Side-chain recognition between a helical minibinder and a DUF3575 protein

A surface that mixes exposed hydrocarbon with charged and polar loops poses a double problem: a binder must cover the nonpolar groups while compensating any polar ones that it takes out of water. The target here, a DUF3575 domain-containing protein from Bacteroidales, presents such a surface to a 90-residue minibinder.

Target sequence: MTMVRTILLLVFACISMSSYSQSTGGGVYVFERAYDANGNETKDDGAHPQKIMVTVVSMFGCNASYLEYNHIVGMWPSAYSAMTFNHAGVNNGWHIFRLDLGMMGTNFLYVYRDYSRVRVAMSFYKGKFYQYRKFIEGEDINTIPTR

Starting binder sequence: PSKEEIEKMLNREEGSYKFQLFPLQARIRKLESLIKILEKEDEAVGGNDPEIKQVIKEFKEEIAEIKEKKKEVSELLAAVQKRKAEHAAQ

Predicted complex (target, then binder):
């Protein structure tokens, strides 16, 4: 194998998502609570997905991946559709993961240190954010209310 | 269905399109970054490696396909936003 092919394989391997097999935590999370821009609980406006998948490679400076359940087709999209957030800090037990999309804004994923909760703050939520609780093994994911 | 129920259905549809756009943009940015890496590696080995150039071409083609998908979803987003405004005016 030439050095060029080795470099191409390494590049391809670096962009391939393998977080399903090598994560330190996360899993499926289900919507729990909506918050307004001031951090107060507010009514659920329905603008968020009901279920998400979050995979954390490491809480100590690695990335986390975010994937939204597709309610229209009733299945998870390909893992290659996941957005990757980079670790950006810690505040009061919450690990902060950041994704900058230029003109589409800066997006945040917050994962509590024990993986029990995730908060999603996409740029188009304009300060509002949605808290998700970890799916409980044995819980029927299809009985969780949609909107 | 009630006015509130319709509003939540429209909010969810709008949110779904916004969530479709963000991964598409993230993929474009990742591919653009990989193209830059490959261009530097091609330069390092003489600037005319056909295997590197073929991969760059394929990534550029994928970017173009993703941009077309973004345009389609953006049109759906605009349409649902118009429907939300019409519903709110009732």
């Amino acid at each position: 194998m030439t050095m060029v092919r080795t470099i191409l394989l390494l590049v391809f391997a670096c962009i391939s998502m393998s977080s399903y097999s090598q994560s330190t935590g996360g899993g499926v999370y289900v919507f729990e609570r909506a918050y307004d821009a001031n951090g107060n609980e507010t009514k659920d406006d329905g603008a968020h997905p009901q279920k998400i998948m979050v995979t954390v490679v490491s809480m100590f400076g690695c990335n986390a991946s975010y994937l939204e359940y597709n309610h229209i087709v009733g299945m998870w999209p390909s893992a290659y559709s996941a957005m990757t957030f980079n670790h950006a800090g810690v505040n009061n037990g919450w690990h902060i993961f950041r994704l900058d999309l230029g003109m589409m804004g800066t997006n945040f994923l917050y994962v509590y240190r024990d993986y029990s909760r995730v908060r999603v703050a996409m740029s188009f939520y304009k300060g509002k954010f949605y808290q998700y609780r970890k799916f409980i093994e044995g819980e029927d994911i299809n009985t969780i209310p949609t909107r | 269905p009630s006015k509130e129920e319709i509003e939540k259905m429209l909010n969810r549809e709008e949110g779904s399109y916004k969530f479709q756009l963000f991964p598409l943009q993230a993929r474009i940015r990742k591919l653009e970054s990989l193209i830059k890496i490959l261009e530097k590696e091609d330069e390092a080995v003489g600037g005319n490696d056909p295997e590197i150039k073929q991969v760059i071409k394929e990534f550029k083609e994928e970017i173009a396909e993703i941009k077309e998908k973004k345009k389609e979803v953006s049109e759906l987003l605009a349409a649902v936003q118009k429907r939300k405004a019409e519903h709110a005016a009732q």

All structures and effects on binding described here are computed, not measured. Each step alters the best design so far and is compared with it.

1. Lys18Phe, in the binder's first helix, is expected to enhance affinity. Both side chains lie against target Phe124, but a ring probably makes a better partner for it than a flexible, charged chain. Binder Asn11 also gains contact with target Ala47, and binder Gln25 with target Leu101. The change is carried forward.

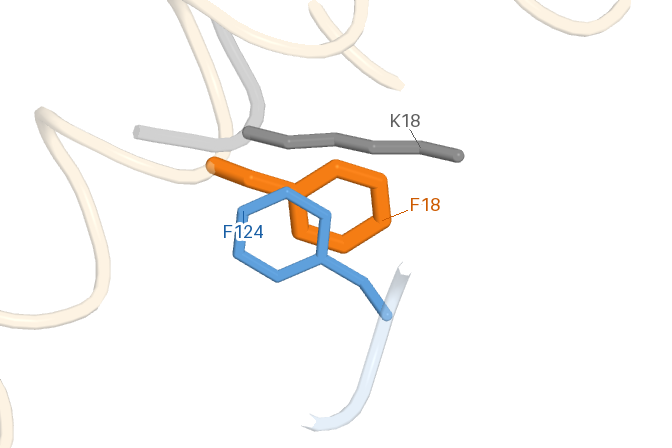
Lys18Phe beside target Phe124, with the old side chain in gray, the new one in orange and the target in blue. Dashes in these pictures mark polar contacts in a single prediction; the text follows the consensus of the predictions, so the two can differ.

2. Arg12Trp, earlier in the same helix, is expected to reduce affinity sharply. The arginine only grazes the target loop at Gly46, Ala47, His48 and Gln50, yet with tryptophan the complex cannot be modelled reliably. A rigid indole may not fit where a slender, charged chain does. Arg12 stays.

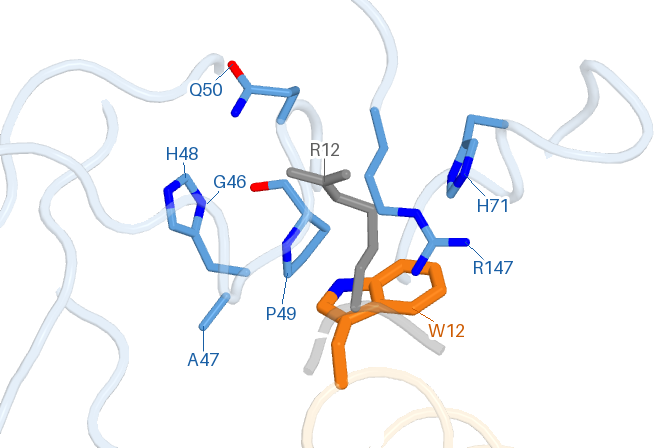
Arg12Trp with target residues Gly46 to Gln50, His71 and Arg147.

3. With Glu41Ala, late in the first helix, affinity is expected to stay about the same. The glutamate rests on target Met3 and the alanine on Ile7, while other binder residues gain contact with target Val4 and Val11. The extra contacts bring no evident benefit, and the change is set aside.

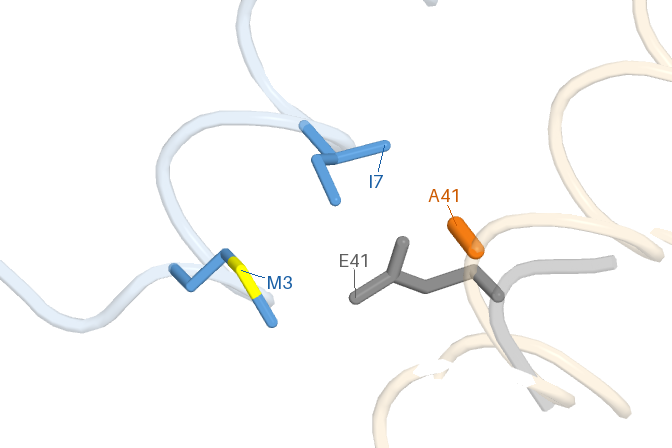
Glu41Ala with target Met3 and Ile7.

4. Phe18Gly, in the first helix, is expected to reduce affinity greatly. Glycine keeps only a trace of the ring's contact with target Phe124 and may also loosen the helix. The ranking of phenylalanine over lysine over glycine suggests that this position rewards nonpolar cover for Phe124. Phe18 is retained.

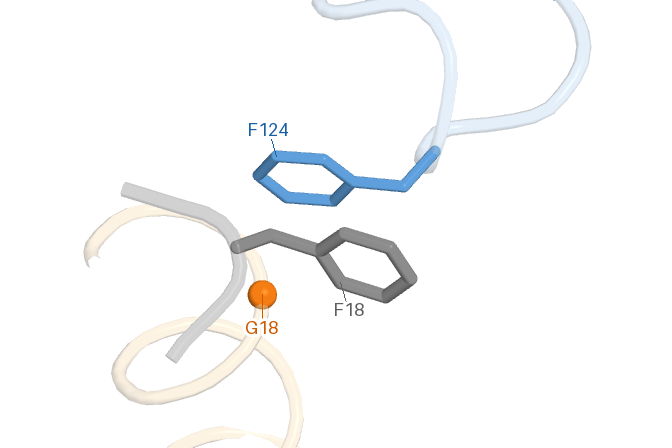
Phe18Gly next to target Phe124.

5. In a binder loop, Asp49Asn is expected to have little effect on affinity. Aspartate has no lasting target contact, and asparagine merely brushes target Val4. Although binder Leu38 and Phe59 gain contacts, the charge at this peripheral position seems unimportant, and Asp49 remains.

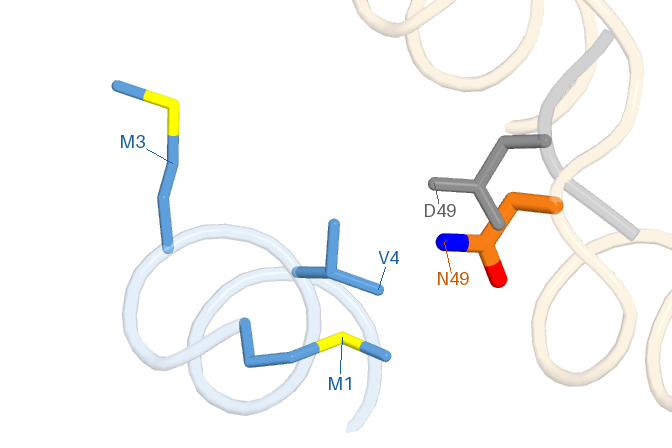
Asp49Asn with target Met1, Met3 and Val4.

6. Gly15Ala, in the first helix, is expected to leave affinity essentially unchanged. Glycine lightly touches target Ala47 and Phe124, whereas alanine settles against Ala47. The methyl group appears to fit but may bury too little surface to matter. It is not adopted.

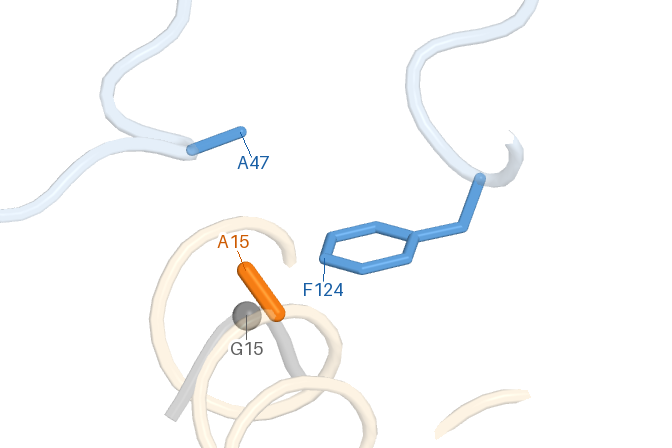
Gly15Ala with target Ala47 and Phe124.

7. The charge reversal Arg29Glu, in the first helix, is expected neither to enhance nor to reduce affinity appreciably. Either residue leans on target Leu101, presumably through its methylene groups, which would explain the indifference to sign. Binder Pro23 gains contact with target Ser81, but the change is dropped.

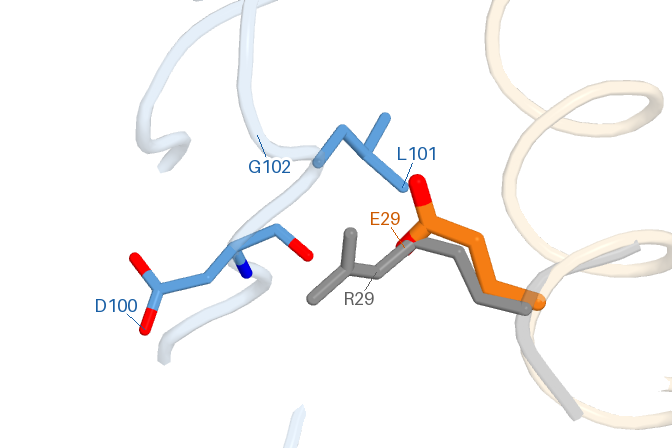
Arg29Glu with target Asp100, Leu101 and Gly102.

8. Phe22Val in the first helix and Ile52Glu in the second are together expected to leave affinity much as it is. Valine keeps the ring's contacts with target Met83 and Leu101 but loses Met104, Asn107 and Phe124. Glutamate only skims target Val4, against which isoleucine sits. New contacts, from binder Leu34 to target Phe12 and binder Glu41 to Val4, may compensate, though the effects cannot be separated. Neither change is kept.

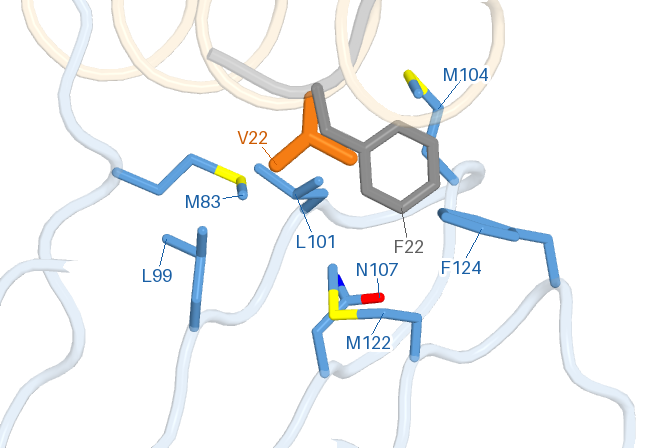
Phe22Val among target Met83, Leu101, Met104, Asn107 and Phe124.

9. Little difference in affinity is expected from Phe22Asn. Like valine, asparagine reaches target Met83 and Leu101 and gives up the ring's other partners. The contacts do not explain why a small polar residue is tolerated in so nonpolar a setting. The best design so far keeps Phe22.

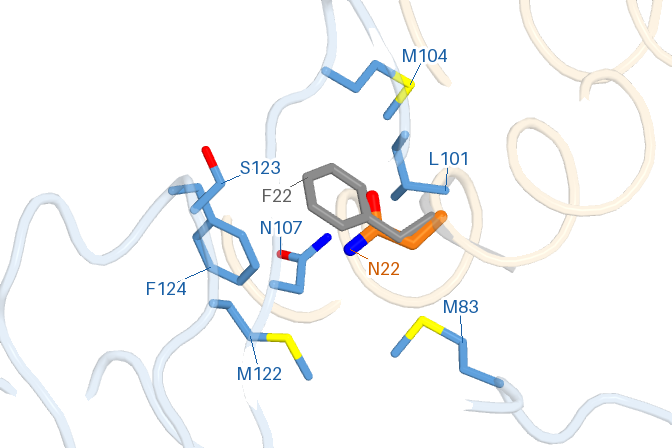
Phe22Asn among target Met83, Leu101, Met104, Asn107 and Phe124.

10. Arg29Leu and Glu41Leu, both in the first helix, are jointly expected to enhance affinity. Leu29 takes over the contact with target Leu101, position 41 shifts from target Met3 to Ile7, and binder Val45 meets target Val4. Replacing charges with helix-favoring hydrocarbon plausibly suits these nonpolar partners. Neither leucine is tested alone, so the credit belongs to the pair, and both are carried forward.

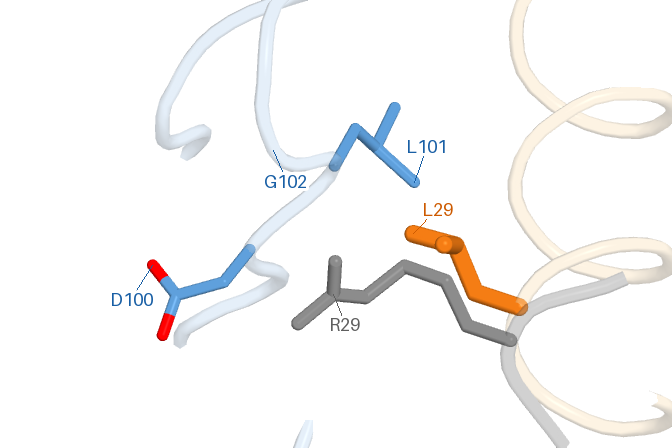
Arg29Leu with target Asp100, Leu101 and Gly102.

11. When Phe22Val is combined with Val73Thr, in the second helix, affinity is expected to hold roughly steady. Val22 keeps target Leu101 and Met122, adds Met83, and loses Met104, Asn107 and Phe124. Binder Leu21 now reaches Met104, perhaps offsetting part of the loss. Position 73 makes no persistent target contact with either side chain. Both changes are left behind.

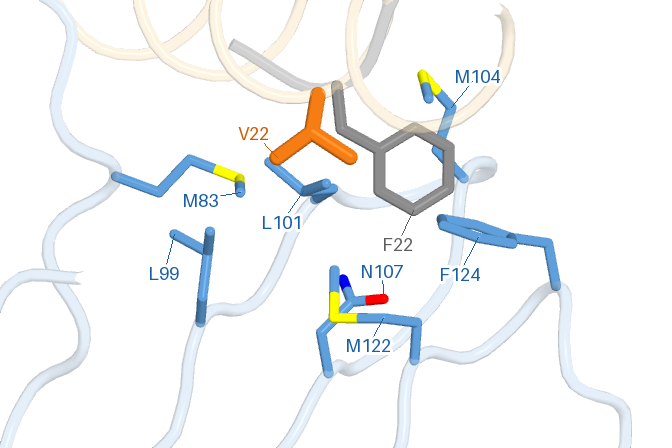
Phe22Val with target Met83, Leu101, Met104, Met122 and Phe124.

12. Lys30Trp, in the first helix, is expected to make no real difference to affinity. Tryptophan turns a glancing contact with target Ile15 into a closer one, but binder Val45 parts from target Val4. Gain and loss may cancel, and Lys30 stays.

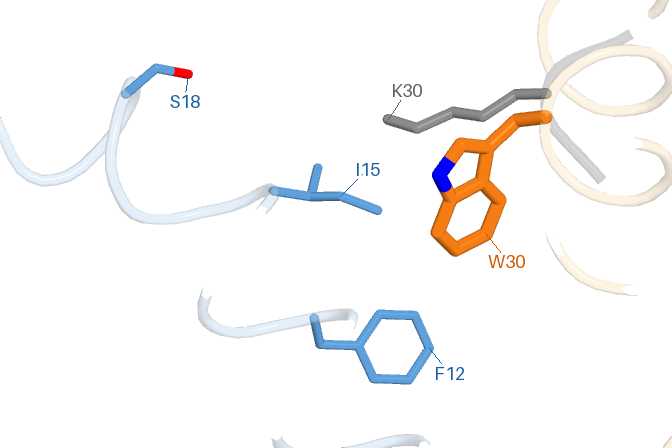
Lys30Trp with target Phe12, Ile15 and Ser18.

13. Pro23Ala, midway along the first helix, is expected to enhance affinity. Proline touches target Ser81 and Met83, alanine only Met83, and binder Arg12 gains contact with target His71. The benefit may come from the backbone, since alanine restores the amide hydrogen that proline lacks and could let the helix seat more regularly. The change joins the best design so far.

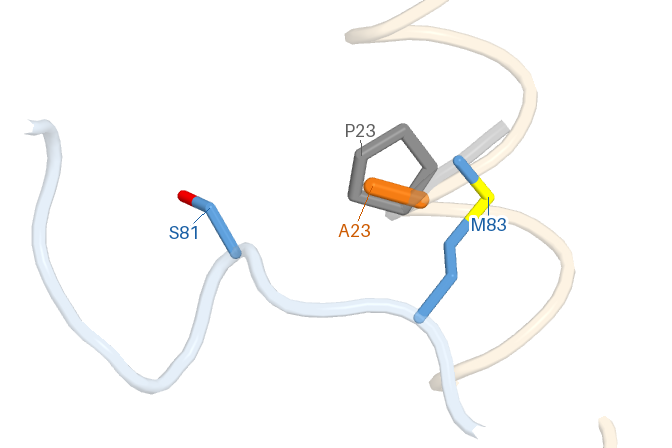
Pro23Ala beside target Ser81 and Met83.

14. In the second helix, Glu51Ser is expected to leave affinity about level. Glutamate lies against target Arg5, while serine has no stable partner. Despite the opposite charges, that contact seems to contribute little, as is common for ion pairs exposed to water. Glu51 is retained.

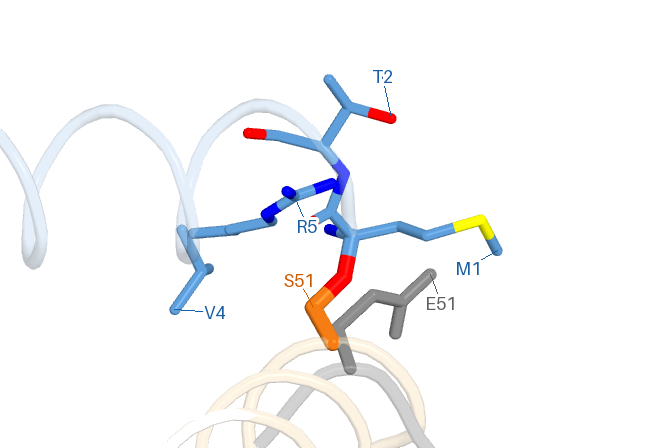
Glu51Ser with target Met1, Thr2, Val4 and Arg5.

15. No appreciable shift in affinity is expected from Lys70Met, also in the second helix. Lysine scarcely reaches target Met104, and methionine makes no consistent contact, so the nonpolar replacement apparently finds nothing to cover. This step is not carried forward.

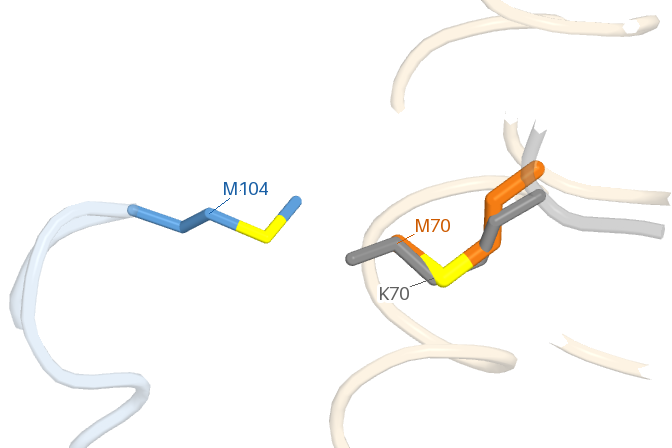
Lys70Met with target Met104.

16. Asn11Trp, in the first helix, is expected to reduce affinity. Tryptophan still rests on target Ala47 but forfeits asparagine's hydrogen bond to the target backbone at Asp45. Neighboring binder Arg12 also loses its hydrogen bond to the Ala47 backbone and its contacts with target His48 and His71. The bulky ring probably disturbs the whole polar attachment to this loop, and Asn11 stays.

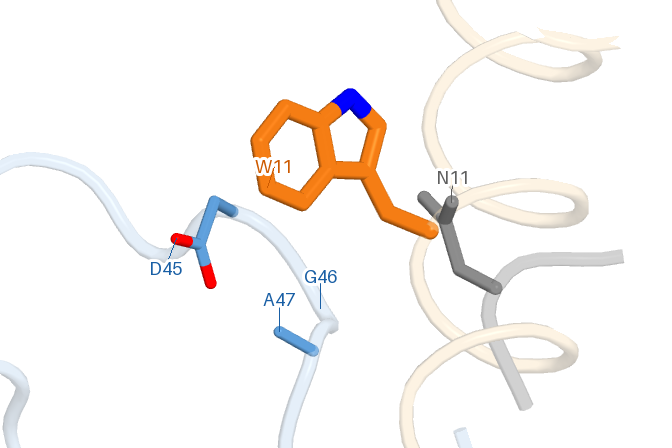
Asn11Trp with target Asp45, Gly46 and Ala47.

The best design overall is that of step 13, which combines Lys18Phe, Pro23Ala, Arg29Leu and Glu41Leu. Its interface is modelled with confidence, and the changes together are expected to enhance affinity greatly over the start.

Final binder sequence: PSKEEIEKMLNREEGSYFFQLFALQARILKLESLIKILEKLDEAVGGNDPEIKQVIKEFKEEIAEIKEKKKEVSELLAAVQKRKAEHAAQ

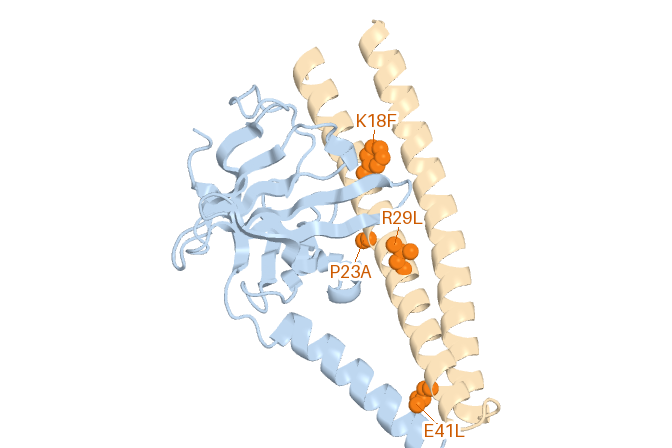
The final complex, with the target in pale blue, the binder in pale orange and the side chains that differ from the start as orange spheres.

The predictions favor a binder whose first helix is polar where it meets the target loop from Lys43 to Pro49 and largely nonpolar farther along. At the polar end, binder Lys8, Asn11 and Arg12 hydrogen-bond to the loop's backbone, while salt bridges join binder Glu4 to target Lys43 and Arg12 to target Glu68.

In the middle, they favor an aromatic ring at binder position 18 against target Phe124, and alanine over proline at 23. Binder Phe19, never varied, covers target Tyr66 to Glu68 and Met83. Binder Phe22 has broad contacts, yet smaller residues do about as well. Leucines at 29 and 41 are favored as a pair, facing target Leu101 and Leu8 in the final model, and binder Leu34, Leu38 and Phe59 gather around target Phe12.

The changes to avoid, on these predictions, are tryptophan at binder position 11 or 12 and glycine at 18. Those tried at the margins, at positions 30, 49, 51 and 70, offer little either way.